# Antibody replacements against a helix-turn-helix transcriptional regulator

The target is a helix-turn-helix transcriptional regulator: MHHEPLSPARVRARRQQIANQIRAARIHANLTQERVALGAGIGLDSYNRIEQGHASPKLDTLICIADALGVPLSDLMREERPPLPREAQGPPSDPPGP

The starting antibody Fv, numbered sequentially along each chain: VH: QVQLQESGPGLVKPSETLSLTCTVSGFSVSSNHWHWVRQAPGKGLEWLGVIGPNGNTNYNTPFTSRLTISVDTSKNQFSLKLSSVTAADTAVYYCARNEDMYLDHWGQGTLVTVSS VL: EIVLTQSPDFQSVTPKEKVTITCRASQSVYGRLHWYQQKPDQSPKLLIKHATELVSGIPSRFSGSGSGTDFTLTINSLEAEDAATYYCQQDLSEPWTFGQGTKLEIK

This is the structural model for those sequences.
Amino acid sequence: MHHEPLSPARVRARRQQIANQIRAARIHANLTQERVALGAGIGLDSYNRIEQGHASPKLDTLICIADALGVPLSDLMREERPPLPREAQGPPSDPPGP
Amino acid sequence: QVQLQESGPGLVKPSETLSLTCTVSGFSVSSNHWHWVRQAPGKGLEWLGVIGPNGNTNYNTPFTSRLTISVDTSKNQFSLKLSSVTAADTAVYYCARNEDMYLDHWGQGTLVTVSS
Amino acid sequence: EIVLTQSPDFQSVTPKEKVTITCRASQSVYGRLHWYQQKPDQSPKLLIKHATELVSGIPSRFSGSGSGTDFTLTINSLEAEDAATYYCQQDLSEPWTFGQGTKLEIK
């Protein structure tokens, strides 16, 4: 499709998706927000706003967060539906118990 | 249906090691984070620690020198060892599953009494 | 370590009344607070997650509110089966901590 300017609503929606991926990766790793913020070298309040979708972090900040989470940055940036609703986050290759 | 069941001796002598096992059914122990929480008689809940699918552990500060949490994937179990126990370690011990940084499934609990 | 202080420690209540339990954190936990119910001789059961989200299967008479340092669990029309001890828990910082508990008894 043609290059239409991105609407503020689409930008907010994508920011929320990225924030949700960050949160899901943190929960999967069983890390507190404090632990991730410390590992990423940012303030706890700043991390909380990023995870809520209320801040637009710089690229360097996202890289540091991904490193603290132990995942590739690409896992946080995907546009497709994340596999992170809790039911979709079952065992890596198996569903929860037979 | 996820079920957790604690097992182990109900009586442990002072200075010995308290050892408990949580058997998980309906879910793979290697695919989540698992917690131990205890409750002294008439008292509140105290978080002891957690083990993740990669074997990483995190322990509450007073227990870092005495507590070991481990996983046995072949038996679908995780366990707790608490060394050098005293009467203050008498409690009901619960195993529990982490969902979204809260505990959504709990075992029924097992009372461990530390007494001579 | 984040200390969670609940109020009251104990409350004797009449069925059908509205009951309010509070939890105060020693520092902001944002929305990282959860509520559990523990009936006598039973294990705890999750009621409310993330301060305000009612867990599936929990009766709608339960609700949670608050953010930051001050949180409230409300039971709008108390039933006899709600006699239990209630705990708040935070996951913002390690170690995870629980409030000291609030015991509700039926008059």

All structures and outcomes here are computed rather than measured, so real binding may differ.

## Heavy M101T

Heavy M101, in CDR-H3, rests against target N30 and T32. Compared with the starting design, M101T is predicted to reduce affinity. The variant cannot be placed reliably, but threonine may be too short to reach the surface that methionine covers.

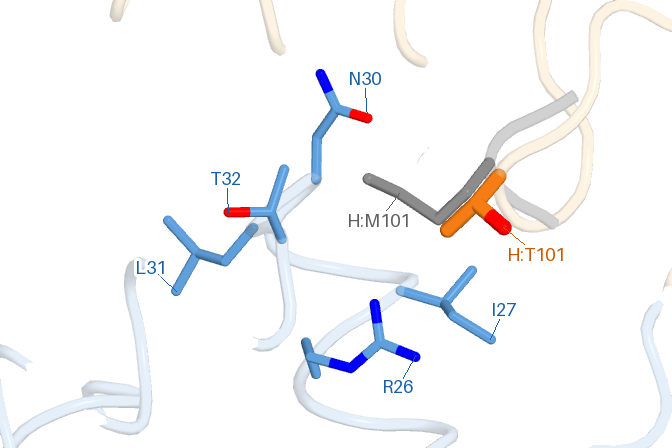
Heavy M101T laid onto the earlier pose, with the old side chain gray, the new one orange, and target residues including I27, N30 and T32 blue. Throughout, dashed lines are the polar contacts of just the one model drawn; the discussion ignores those that don't recur across predictions.

## Light L92K/S93A

In CDR-L3, light L92 touches target Q33 and L44 and shares a backbone hydrogen bond with target E34, to which light S93 also hydrogen-bonds. The modelled complex bearing L92K/S93A is likely looser than the starting one. Its geometry is uncertain; either a charge beside target L44 or the missing serine hydroxyl could be responsible.

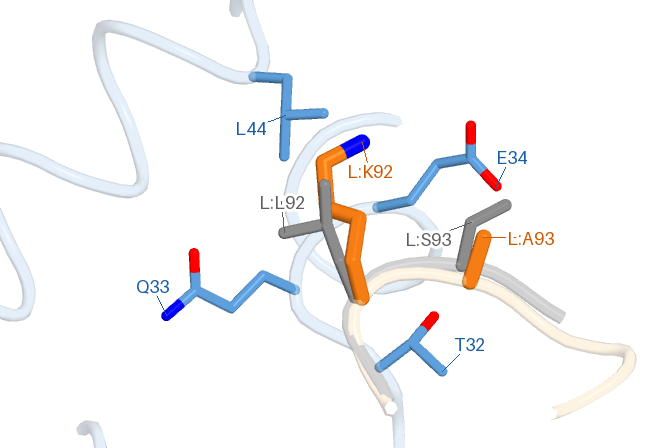
Light L92K/S93A laid onto the earlier pose, with target Q33, E34 and L44.

## Heavy N98L and light L92I

Heavy N98, in CDR-H3, hydrogen-bonds to target N30, while light L92 lies against target Q33 and L44. According to the prediction, the N98L/L92I variant binds worse than the start. No dependable pose emerges. Leucine has no polar side chain to offer target N30, and isoleucine branches closer to the backbone, so either replacement may fit poorly.

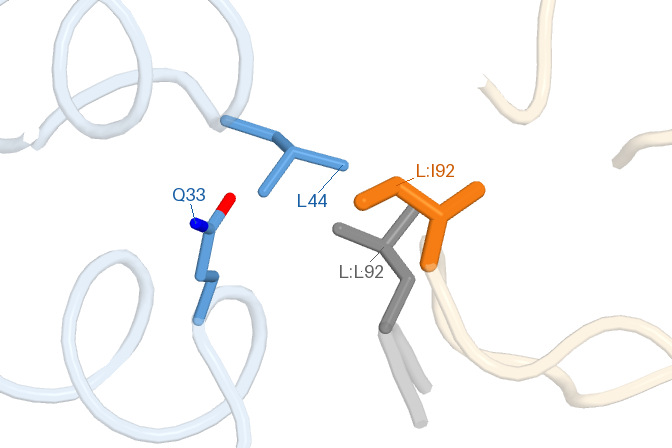
Light L92I with target Q33 and L44.

## Heavy E99V and light S93F

Heavy E99, in CDR-H3, only grazes target I27, whereas light S93 packs against and hydrogen-bonds to target E34. With E99V/S93F, predicted binding weakens. The new contacts are unresolved, though a bulky ring in place of serine's hydroxyl is one plausible cause.

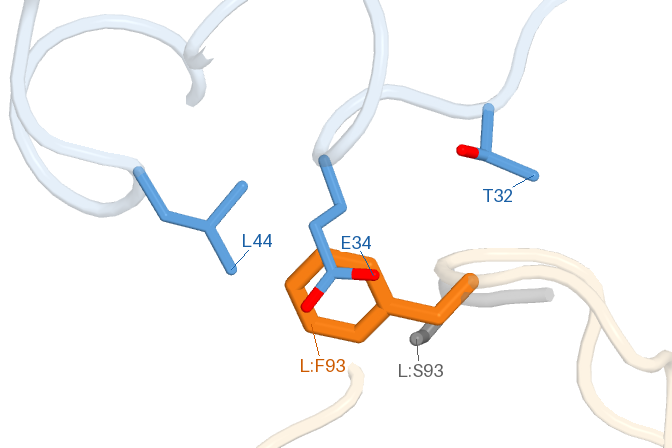
Light S93F laid onto the earlier pose, with target T32, E34 and L44.

## Heavy S31A/Y102A

Neither heavy S31 in CDR-H1 nor heavy Y102 in CDR-H3 touches the target consistently. On this prediction, S31A/Y102A would make binding weaker, so the start remains the best design so far. The variant has no trustworthy placement, and direct contacts do not explain the result.

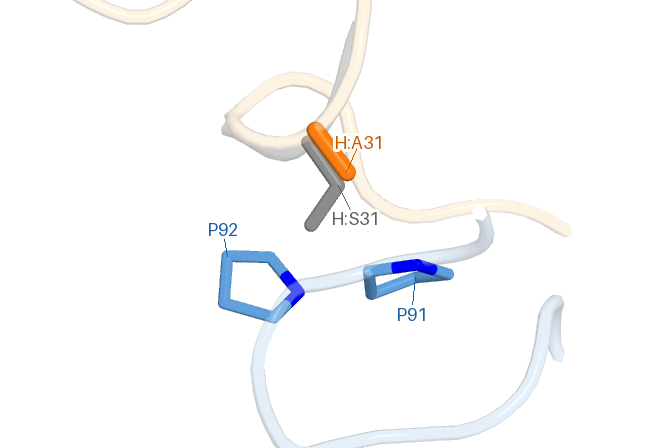
Heavy S31A laid onto the earlier pose, with target P91 and P92.

## Heavy H33S/E99Q

Heavy H33, in CDR-H1, leans on target N30, and heavy E99 brushes target I27. H33S/E99Q is predicted to enhance affinity over the start, and both replacements are carried forward.

The new side chains make only glancing contact, but CDR-H2 engages: heavy P53 meets target H28, while heavy N56 and N58 hydrogen-bond to the backbone of target A29 and N30, respectively. Heavy N98 loses its bond to target N30. The smaller serine may let CDR-H2 approach, although its effect cannot be separated from that of E99Q.

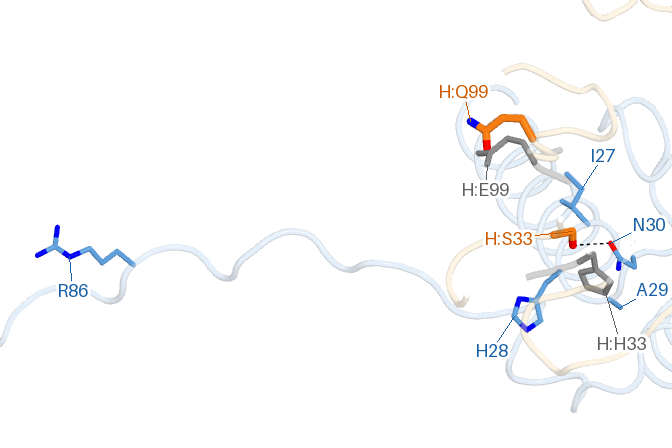
Heavy H33S/E99Q with target I27, H28, A29 and N30.

## Light R32T/L92N

Light R32, in CDR-L1, holds a positive charge near the similarly charged target R26, and light L92 contacts target Q33, E34 and L44. The modelled complex bearing R32T/L92N is likely much looser than with the best design so far. Its arrangement is unclear, but losing leucine's nonpolar packing may outweigh any relief from charge repulsion.

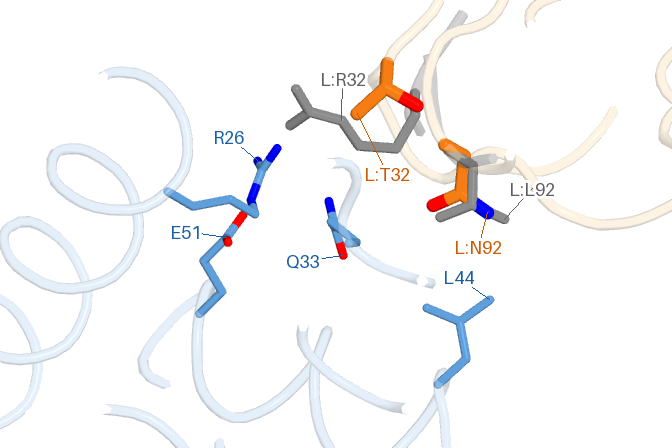
Light R32T/L92N with target R26, Q33 and L44.

## Heavy G52Y

Heavy G52, in CDR-H2, just reaches target N30. According to the prediction, the G52Y variant binds far worse than the best design so far. No reliable pose results. Glycine has no side chain, and there is probably no room for a ring where CDR-H2 meets the target loop.

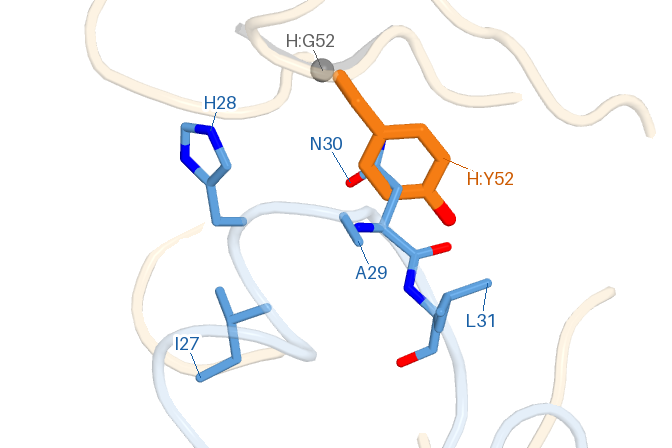
Heavy G52Y laid onto the earlier pose, with target I27 through L31.

## Heavy N32K/Q99Y

Heavy N32, in CDR-H1, has no lasting target contact, and heavy Q99 skims target I27. With N32K/Q99Y, predicted binding improves, and both replacements are kept.

Neither new residue touches the target more than its predecessor. Elsewhere, heavy N56 gains packing and a backbone hydrogen bond with target N30, while heavy N58 loses its bond to that residue and heavy D100 loses its salt bridge to target R23. This mixed exchange does not clearly explain the gain.

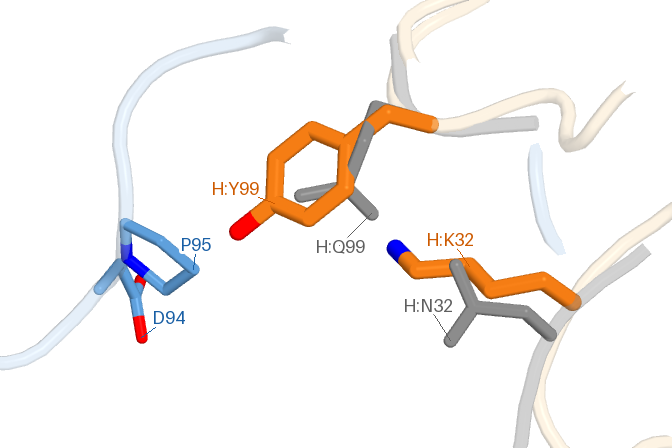
Heavy N32K/Q99Y with target D94 and P95.

## Heavy D104Q

Heavy D104, in CDR-H3, makes no consistent contact with the target. On this prediction, D104Q would make binding much weaker than in the best design so far.

Glutamine finds no steady partner either, but the pose shifts: heavy N56 loses its packing and backbone bond with target N30, and heavy M101 leaves target T32. The aspartate may help shape CDR-H3, positioning other residues indirectly.

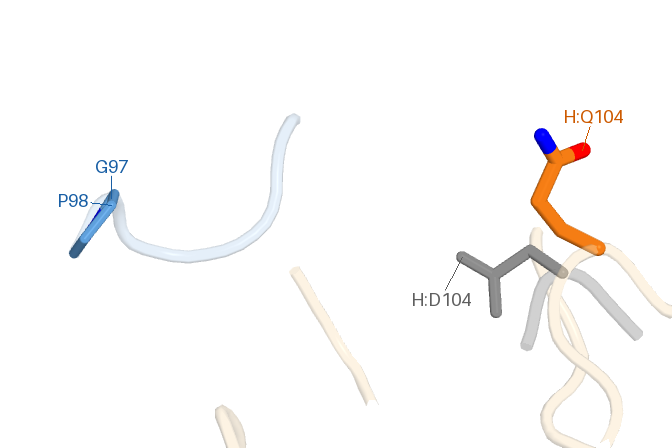
Heavy D104Q with target G97 and P98.

## Heavy P53S/M101Q

Heavy P53 sits against target H28, and heavy M101 now spans target I27 and T32. Compared with the best design so far, P53S/M101Q is predicted to reduce affinity sharply. The new contacts cannot be read with confidence. Both replacements put polar groups where nonpolar side chains were packed, so either could account for the loss.

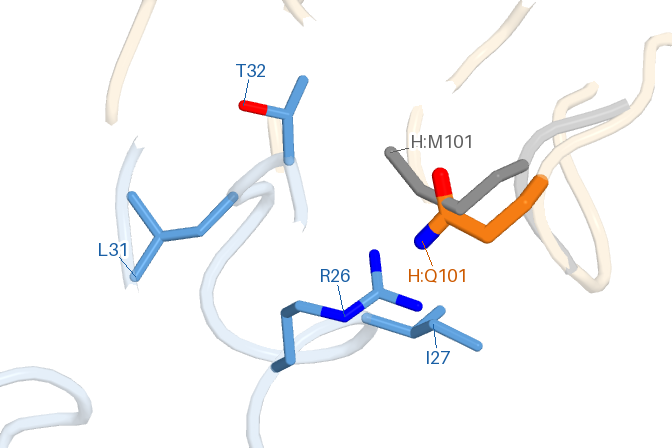
Heavy M101Q laid onto the earlier pose, with target R26, I27, L31 and T32.

## Light R32L/K49S

Light R32 still faces target R26, while light K49, in the framework, has no regular target contact. The modelled complex bearing R32L/K49S is likely tighter than with the best design so far, and both replacements stay.

Light L32 takes over packing against target Q33 from light L92, and light S49 makes no steady contact. Trading repulsion for packing is a plausible reason, though K49S also removes positive charge. The earlier light R32T/L92N removed the same arginine, but supplied a smaller side chain and gave up light L92.

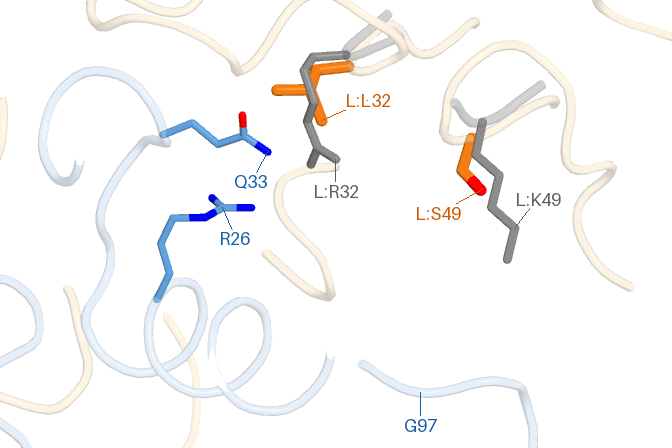
Light R32L/K49S with target R26, Q33 and G97.

## Heavy G52K and light L92R

Heavy G52 lies at the edge of target N30; light L92 touches target L44 and pairs with the backbone of target E34. According to the prediction, the G52K/L92R variant binds far worse than the best design so far. Its placement is uncertain. Long, charged side chains may crowd both sites, consistent with the earlier designs that alter them.

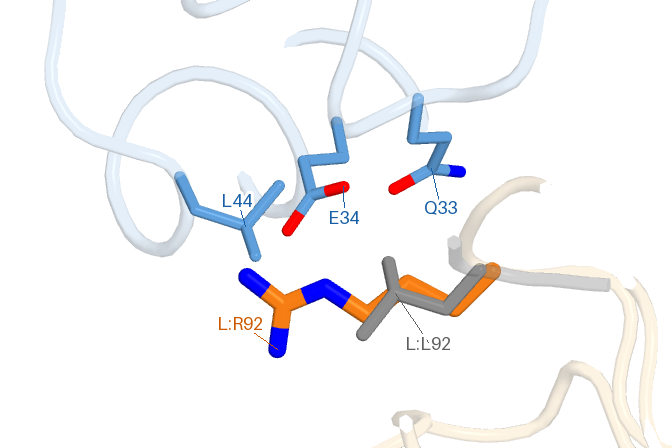
Light L92R laid onto the earlier pose, with target Q33, E34 and L44.

## Light E94H

Light E94, in CDR-L3, rests on target T32 and forms a salt bridge with target R35. With E94H, predicted binding improves, and the replacement is retained.

Histidine keeps the contact with target T32 but gives up the salt bridge. The pose shifts, bringing heavy F27 against target D94 and breaking the hydrogen bond between light S93 and target E34. The benefit may come from the new overall fit, since the local contacts do not explain it.

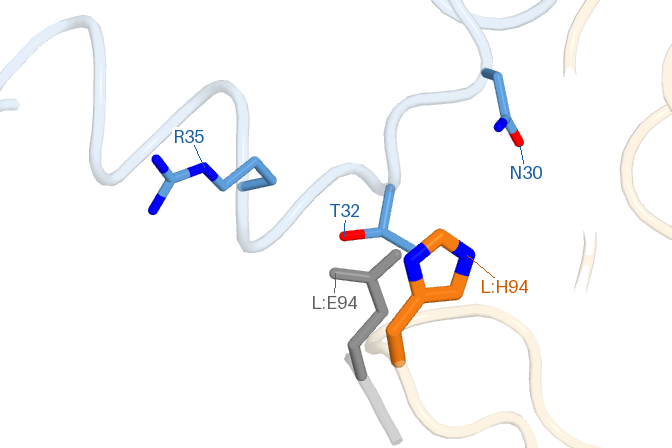
Light E94H with target N30, T32 and R35.

## Heavy M101L

Heavy M101 lies across target I27 and T32. On this prediction, M101L would make binding much weaker than in the best design so far.

Leucine holds no steady contact, the pose moves, and heavy D100 comes away from target I27. Nonpolar character alone seems insufficient: the site probably needs the reach and flexibility of unbranched methionine.

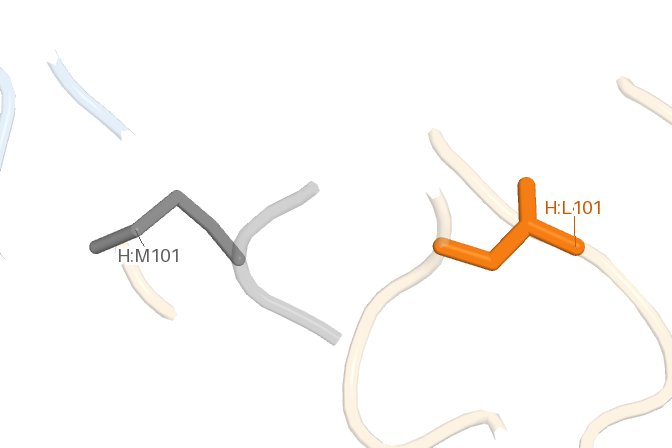
Heavy M101L, with the previous binder laid onto the new pose.

## The final design

The best design overall carries heavy N32K/H33S/E99Y and light R32L/K49S/E94H. It is predicted to bind far better than the start, and its interface is modelled with confidence.

Its sequence: VH: QVQLQESGPGLVKPSETLSLTCTVSGFSVSSKSWHWVRQAPGKGLEWLGVIGPNGNTNYNTPFTSRLTISVDTSKNQFSLKLSSVTAADTAVYYCARNYDMYLDHWGQGTLVTVSS VL: EIVLTQSPDFQSVTPKEKVTITCRASQSVYGLLHWYQQKPDQSPKLLISHATELVSGIPSRFSGSGSGTDFTLTINSLEAEDAATYYCQQDLSHPWTFGQGTKLEIK

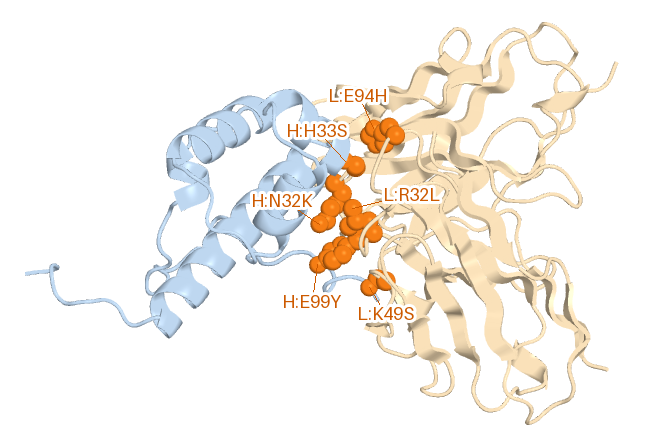
The whole final complex, with the target pale blue, the binder pale orange, and side chains that differ from the start as orange spheres.

## What this target wants from a binder

The predictions favor a close fit around the target's N30–T32 loop and neighboring helices. On the heavy chain, that means flexible, nonpolar M101 against target I27 and T32, and acidic D100, which again pairs with target R23 in the final design. In CDR-H2, they favor glycine at heavy 52, proline at heavy 53 against target H28, nonpolar heavy V50 against target N30, and polar heavy N56 for hydrogen bonds to target A29 and N30. A small residue at heavy 33 may allow this approach.

On the light chain, the favored pattern is leucine at 92 against target L44, leucine at 32 against target Q33, serine at 93 beside target E34, and histidine at 94 on target T32. Aromatic light Y30 adds packing and hydrogen bonding at target D45.

The target's tail also participates in the final model: heavy F27 and R97 meet target D94, heavy Y99 meets target G97, and heavy D104 meets target P98. That tail may be flexible, so these contacts deserve caution.

The predictions most directly discourage bulk at heavy 52, threonine or leucine at heavy 101, and glutamine at heavy 104. Replacing light L92 or S93, trimming heavy S31 and Y102 together, or keeping positive charge near target R26 also looks unfavorable, though that evidence comes only from paired replacements.